Scientist: The starting design is a 63-residue minibinder, and its target is a bacterial DUF721 domain-containing protein.

The target sequence is MPSNDQGTLMETNRRKDSPTPLKDILTALLADSKLPFNPQDAFIWKIWDEVVGPAIARNAQPLWIKDRRLRVKVSDPIWLQELSYLEGSVREKLNARLGRQAVEKIEFRLSSR

The binder starts as SKEEIEKIAASLAEELIEEVKKNPHKFNEDVPDEEEEDLMSSINRAFAILLDIEEALEKEEQQ

This is the structural model for those sequences.
Amino acid sequence: MPSNDQGTLMETNRRKDSPTPLKDILTALLADSKLPFNPQDAFIWKIWDEVVGPAIARNAQPLWIKDRRLRVKVSDPIWLQELSYLEGSVREKLNARLGRQAVEKIEFRLSSR
Amino acid sequence: SKEEIEKIAASLAEELIEEVKKNPHKFNEDVPDEEEEDLMSSINRAFAILLDIEEALEKEEQQ
Repeated sequence: MPSNDQGTLMETNRRKDSPTPLKDILTALLADSKLPFNPQDAFIWKIWDEVVGPAIARNAQPLWIKDRRLRVKVSDPIWLQELSYLEGSVREKLNARLGRQAVEKIEFRLSSR
Repeated sequence: SKEEIEKIAASLAEELIEEVKKNPHKFNEDVPDEEEEDLMSSINRAFAILLDIEEALEKEEQQ
């Protein structure tokens, strides 16, 4: 018989080595909202520009990740072909920086905005 | 000012999260629309900005 321990989880984690309440506020709000958001995957947005370089970053940005599939919007069709060629390399660099297999596939989608 | 930037980033992140809470969409569907994708992208980007700010603040405390 599994017990519901969600209420208990709030009692003890106020040990104060945390430098700012911002992360705590967002974590609480996102957990309460039950959104399909994983804070560990948000690191992809933090490292994206460095991984792909500034030229690609200006023309392609992550949209969403779900089930280890990363959707990337691309603003110019000329970049779609080059990015499709680079998909494996980008995926491998992302996973190496994250230290886990966070991304299994990158899907590029053309978007005017 | 760094403290001012932090307050702005936190305020924007809270506003984005509140916007998502007002929209009772099921984000578990396989085919999200553009509005849902843009919202999630904004949330992830805001969180990434807050992570950068938090990291910078920690390094300044180290001096």

How does it sit?

Colleague: Every structure and binding outcome here is computed, with no measurement behind it. The binder has two helices joined by a loop. The first lies along the target's L22, L26, L29 and L30, while the loop reaches the target's P36 and a strand carrying W64 and K66. The second helix runs from that strand across the target's F37, W45 and K46, mixing hydrophobic packing with salt bridges. This design is our initial baseline.

Scientist: What happens with I17K+E54K?

Colleague: Computed binding stays about level, so the baseline stands. In the first helix, K17 keeps the isoleucine's contact with target L29 but loses L30. In the second, K54 gives up a salt bridge to target K23 and lies against L26, T27 and L30. The pose shifts, and new packing may offset what is lost.

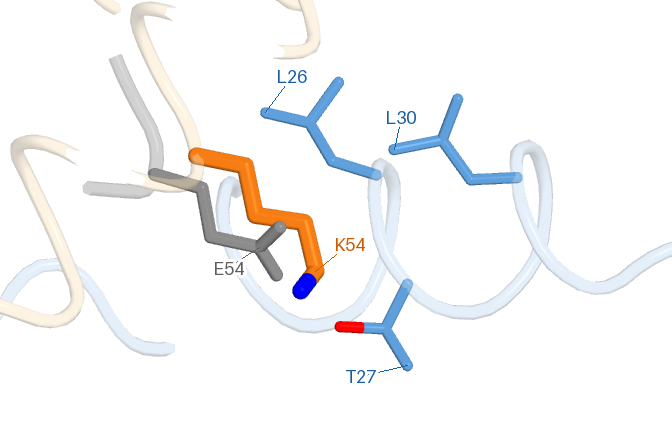
E54K is shown near target L26, T27 and L30, with the old binder laid onto the new pose, the old side chain gray, the new one orange and target residues blue. Here and below, any dashes link polar atoms that lie close in one sampled model; a bond that most other predictions lack is treated as absent in the text.

Scientist: And R45Q?

Colleague: There is no clear predicted gain or loss, and it isn't kept. Glutamine at this second-helix position still rests on target W45 but lacks the arginine's hydrogen bond to Q61. That bond and the positive charge both seem dispensable.

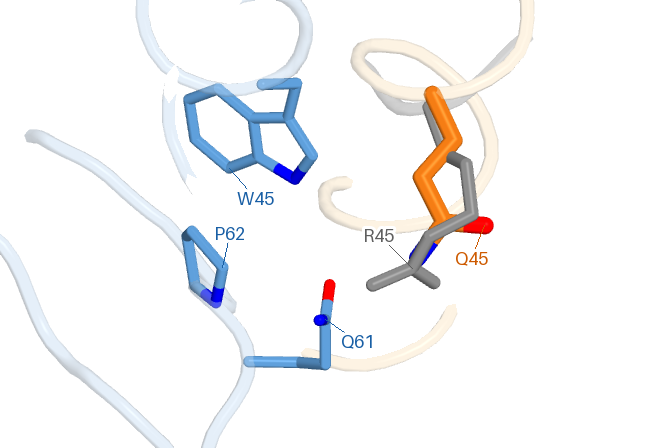
R45Q is shown with target W45, Q61 and P62.

Scientist: What does F27Y do?

Colleague: The modelled interaction gets weaker. In the baseline, loop residue F27 nestles against target L35, P36 and W64. Tyrosine adds a hydroxyl that may be hard to accommodate among those largely nonpolar groups, but the mutant has no reliable pose in which to check that.

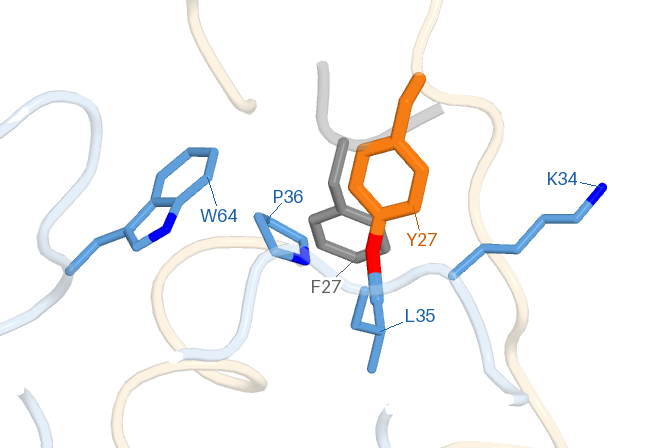
F27Y is shown with target K34, L35, P36 and W64.

Scientist: How about K21D?

Colleague: It leaves computed binding essentially unchanged, and the baseline stays. The lysine in the first helix touches target S33, whereas the shorter aspartate makes no lasting contact. The binder's loop also trades a backbone hydrogen bond to target K66 for a salt bridge from D30. Position 21 looks peripheral.

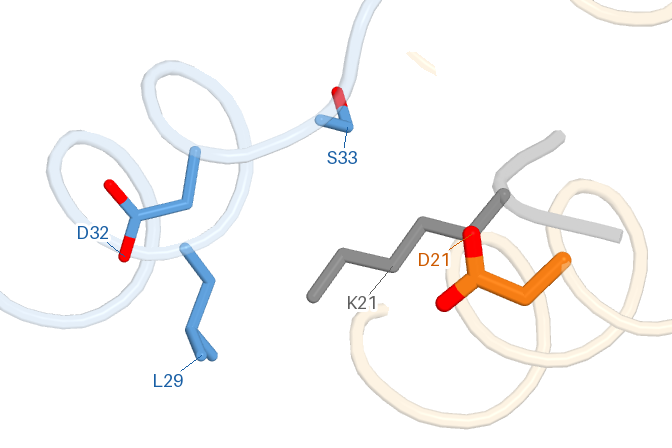
K21D is shown with target L29, D32 and S33.

Scientist: What comes of A10E+A48E?

Colleague: That mutant is a predicted loss. The binder's A10, in the first helix, sits against target L22, and A48, in the second, against W45 and K46. Larger, charged side chains could crowd these close contacts. With no dependable pose and both changes made together, neither can be singled out.

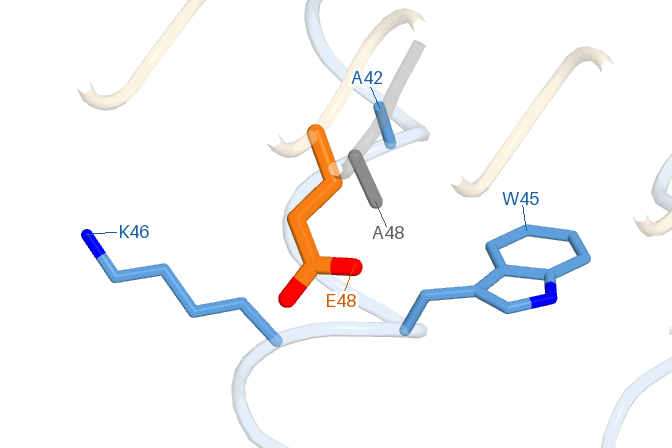
A48E is shown with target A42, W45 and K46.

Scientist: And S41L?

Colleague: Computed binding goes down. This second-helix serine hydrogen-bonds to the backbone of target P62 and lies against L63, with which it also shares a backbone hydrogen bond. Leucine's side chain cannot hydrogen-bond, so the site may need a polar group, though the mutant's placement is too uncertain to confirm it.

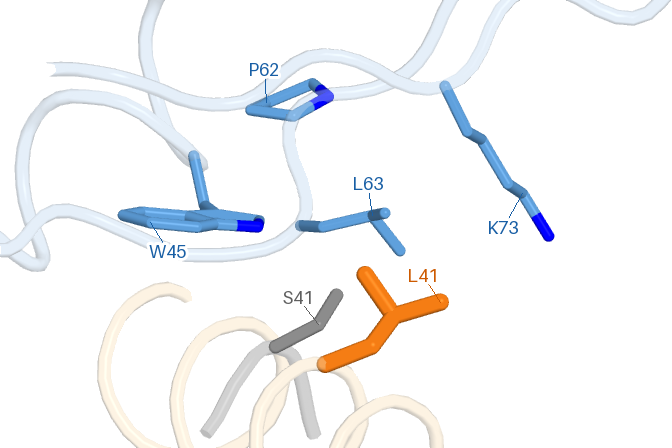
S41L is shown with target W45, P62, L63 and K73.

Scientist: How does E37R fare?

Colleague: It makes the modelled interaction weaker. The binder's E37, early in the second helix, lies across target L63 and W64 and forms salt bridges with R71 and R109. No trustworthy pose emerges for the mutant, but placing a positive charge beside those arginines would be expected to turn attraction into repulsion.

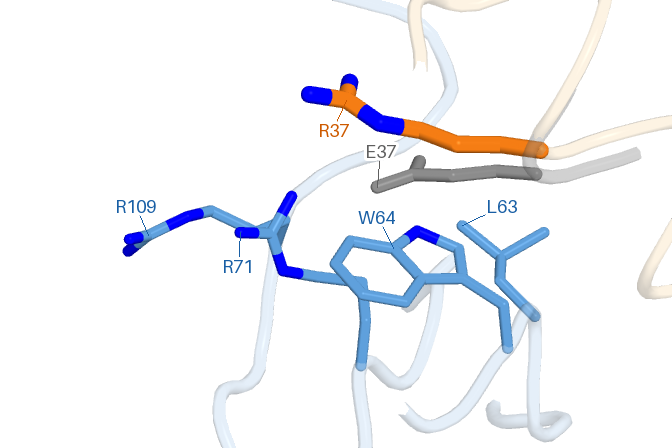
E37R is shown with target L63, W64, R71 and R109.

Scientist: What about V20I?

Colleague: Computed binding hardly moves, so we keep valine. The larger isoleucine in the first helix retains target L35 and reaches L30 too. However, the binder's I17 loses L30 and its A13 loses L26, so the packing appears to be redistributed with little net benefit.

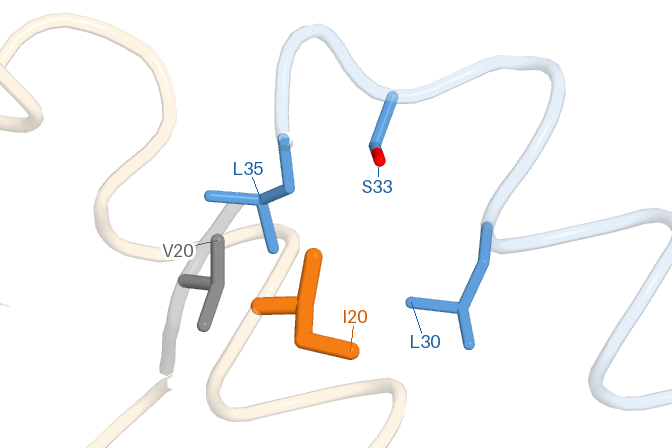
V20I is shown with target L30, S33 and L35.

Scientist: What happens with P24R?

Colleague: The modelled interaction gets much stronger, and this mutant becomes the baseline. Proline, at the end of the first helix, has no steady contact with the target, while arginine lies against target P36. The pose shifts too: the binder's V20 moves from target L35 to F37, F27 also reaches F37, and A9 meets L22, while A13 and I17 give up some packing. The benefit could come from arginine's reach, from releasing proline's backbone constraint, or from both.

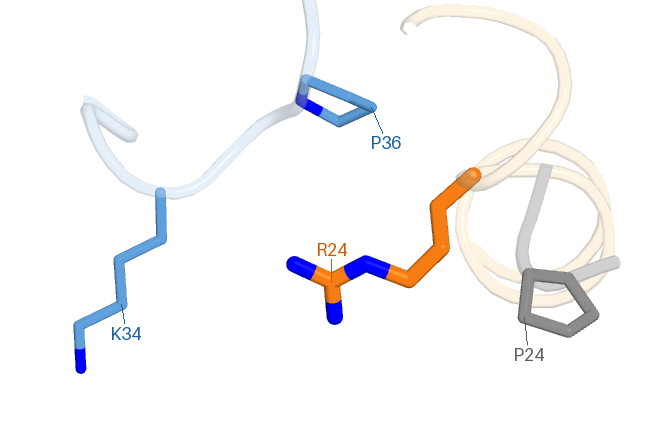
P24R is shown near target K34 and P36, with the old binder laid onto the new pose.

Scientist: And F27V+P32W on that baseline?

Colleague: The predicted loss is large. Both changes are in the loop. Where F27 covers target P36 and F37, valine touches L35 and P36. Tryptophan keeps the proline's contact with target W64 and adds P36. The pose shifts, and the binder's V20 also leaves F37. Losing that packing may matter, but the effects of the two changes can't be separated.

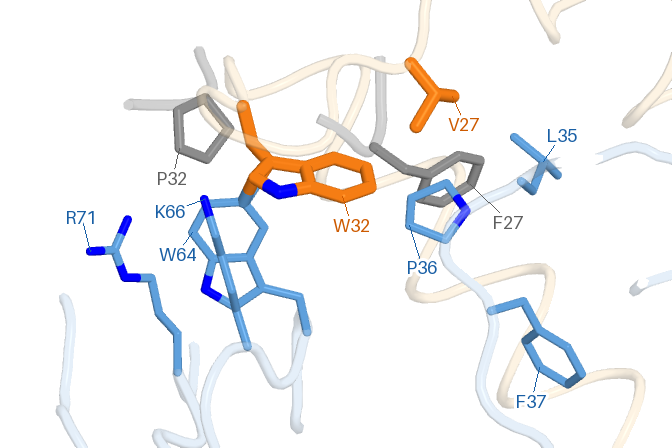
F27V+P32W is shown with target L35, P36, F37, W64, K66 and R71.

Scientist: What does E55L do?

Colleague: Computed binding drops sharply. The binder's E55, late in the second helix, forms a salt bridge with target K46, which leucine cannot do. The mutant has no credible pose to inspect, but the result suggests that this charge pairing helps hold the helix in place.

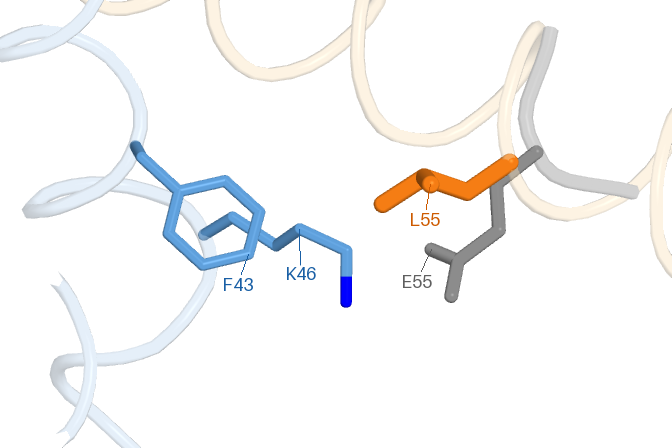
E55L is shown with target F43 and K46.

Scientist: How about N28K+S41N?

Colleague: Computed binding goes up, and both changes join the baseline. In the loop, K28 keeps the backbone hydrogen bond to target K66, although the binder's D30 loses its salt bridge there. N41 still lies against target L63, but trades the serine's hydrogen bonds with P62 and L63 for one to W45. Together with S41L, that fits a preference for a polar side chain at 41, though neither change can take the credit alone.

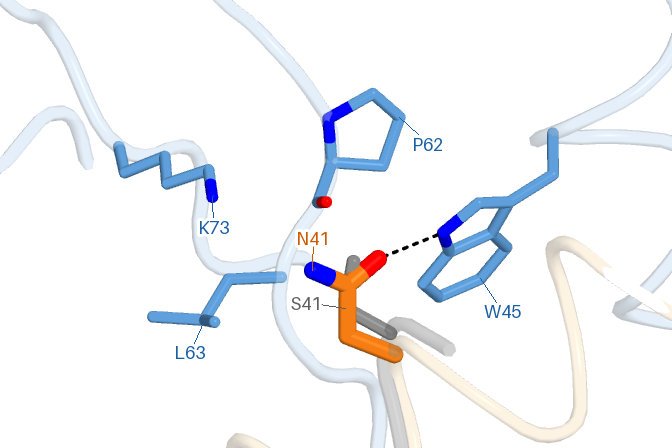
S41N is shown with target W45, P62, L63 and K73.

Scientist: And E37D?

Colleague: The modelled interaction gets far weaker. Aspartate keeps the negative charge but is one methylene shorter. It may be unable to lie across target L63 and W64 and still reach the arginines, as glutamate does. That remains an inference, since the mutant's pose is unresolved.

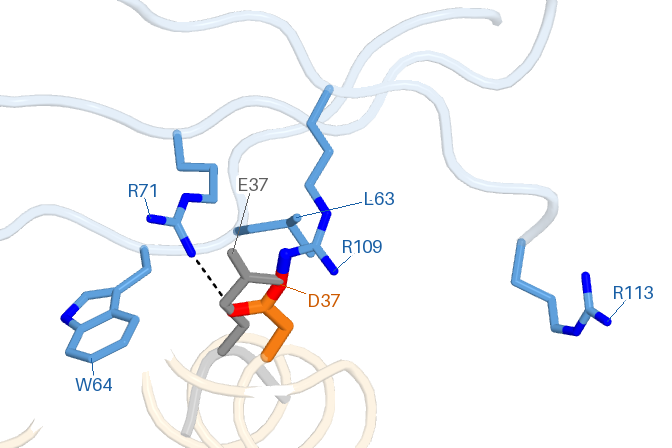
E37D is shown with target L63, W64, R71, R109 and R113.

Scientist: What comes of V31E?

Colleague: It brings a predicted gain and is carried into the baseline. The loop valine has no persistent contact with the target, whereas glutamate forms a salt bridge with target R71. An idle position now complements a nearby positive charge, which plausibly helps secure the loop.

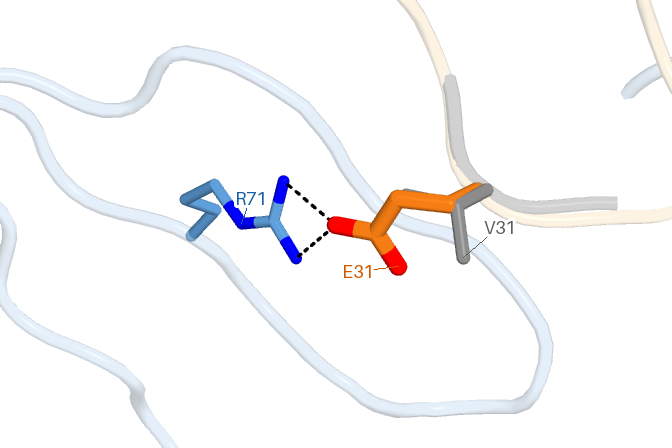
V31E is shown with target R71.

Scientist: How does K28R fare?

Colleague: Computed binding falls, so lysine stays. Either residue hydrogen-bonds to target K66 through the backbone. Farther away, the binder's I43 loses its contact with target F37, but the contacts at position 28 itself don't explain the result.

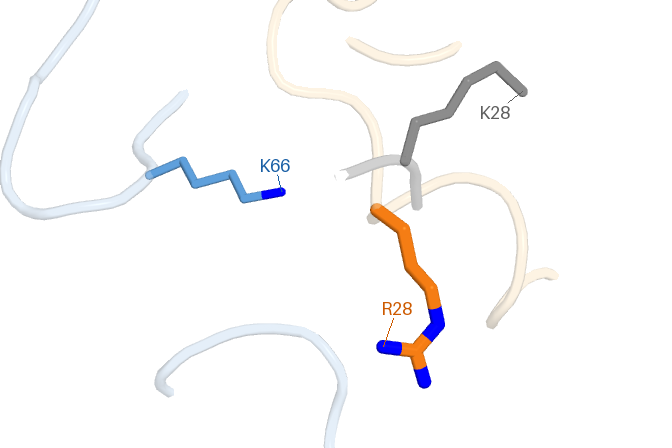
K28R is shown with target K66.

Scientist: And E14R?

Colleague: The modelled interaction is about as strong as before, and the baseline holds. Both side chains rest against target I25 from the first helix, and the binder's E6 gains a hydrogen bond to the backbone of target L22. The contact at 14 probably uses the nonpolar stem of the side chain, leaving its charge unimportant.

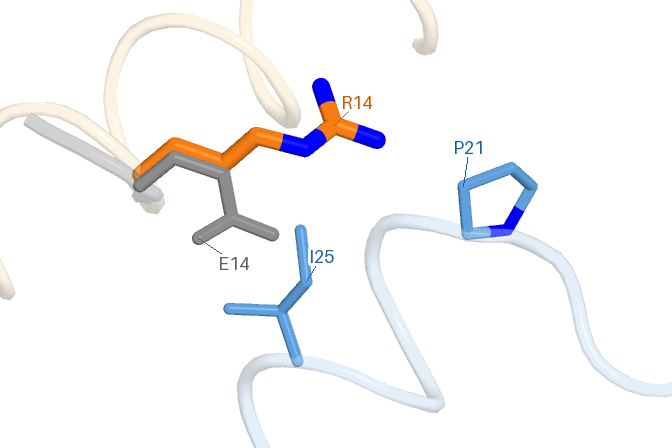
E14R is shown with target P21 and I25.

Scientist: What happens with F47V?

Colleague: Computed binding is roughly unchanged, and phenylalanine stays. From the second helix, F47 spans target L26, L29, L30, P39 and A42, while valine reaches only A42. The binder's E6 also lets go of target T20. The contacts don't explain why so much packing can go at so little predicted cost.

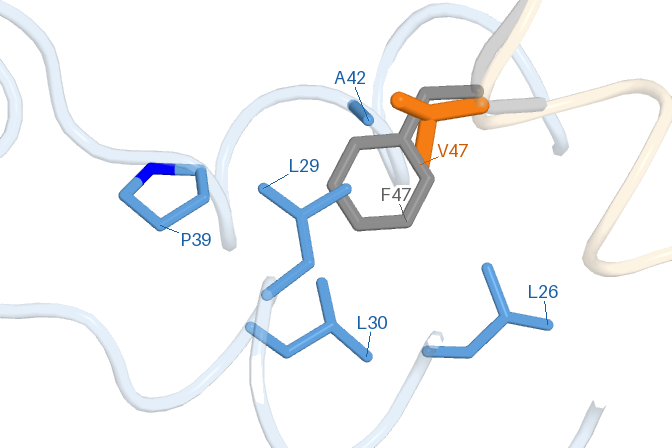
F47V is shown with target L26, L29, L30, P39 and A42.

Scientist: And F47H?

Colleague: That gives a large predicted loss. Histidine keeps target L30, P39 and A42 but loses L26 and L29. The binder's E6 again leaves target T20, and R24 comes off P36. Since valine is tolerated with less packing, the likelier problem is placing a polar ring in a hydrophobic patch.

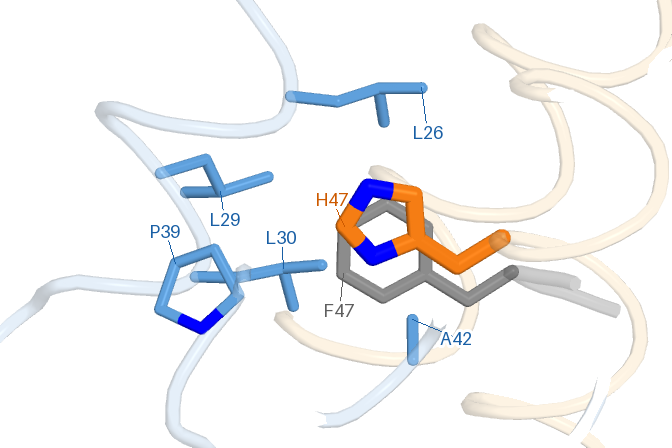
F47H is shown with target L26, L29, L30, P39 and A42.

Scientist: What about F27M+E37T?

Colleague: Computed binding goes down a long way. Methionine preserves the loop's contacts with target P36 and F37. Threonine still touches target L63 and W64, and adds R113, but cannot form the salt bridge with R71. The binder's D38 loses its own bridge to R113 as well. The other changes at 37 make threonine a reasonable suspect, although methionine may contribute.

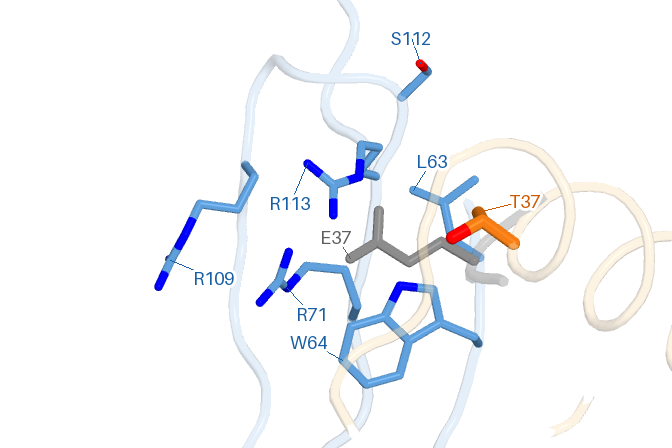
E37T is shown with target L63, W64, R71, R109, S112 and R113.

Scientist: Which design comes out best overall?

Colleague: The one carrying P24R+N28K+V31E+S41N. Its computed binding is far above that of the starting design, and its interface is predicted with confidence.

Its sequence is SKEEIEKIAASLAEELIEEVKKNRHKFKEDEPDEEEEDLMNSINRAFAILLDIEEALEKEEQQ

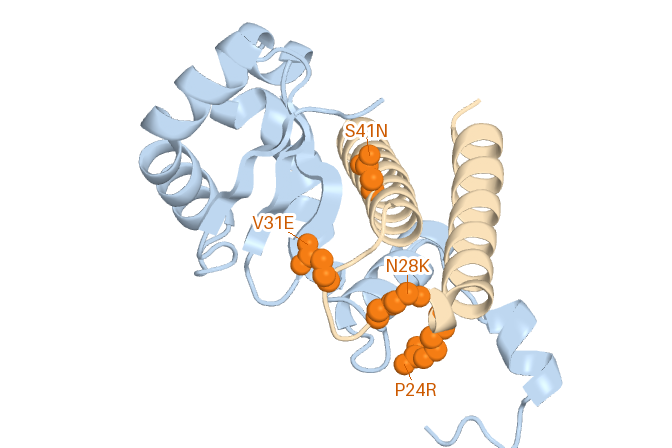
The whole final complex is shown with the target pale blue, the binder pale orange and the side chains that differ from the start as orange spheres.

Scientist: So what does this target want from a binder?

Colleague: The predictions favor a hydrophobic center flanked by well-placed acids. The binder's V20, F27 and I43 gather on target F37, and position 47 faces the patch around L26, L30 and A42, where phenylalanine or valine will do. Glutamates at 31 and 37 pair with target R71, and one at 55 pairs with K46. Arginine is favored at 24, against target P36, and lysine at 28 together with a polar asparagine at 41, which hydrogen-bonds to target W45. Binder positions 14, 21 and 45 seem more forgiving.

The predictions argue against shortening the glutamate at 37 or reversing its charge, and against leucine at 41 or 55, tyrosine at 27, arginine at 28 and histidine at 47. They also disfavor replacing both alanines at 10 and 48 with glutamate. Even a conservative-looking change needs the right reach and polarity for the surface it meets.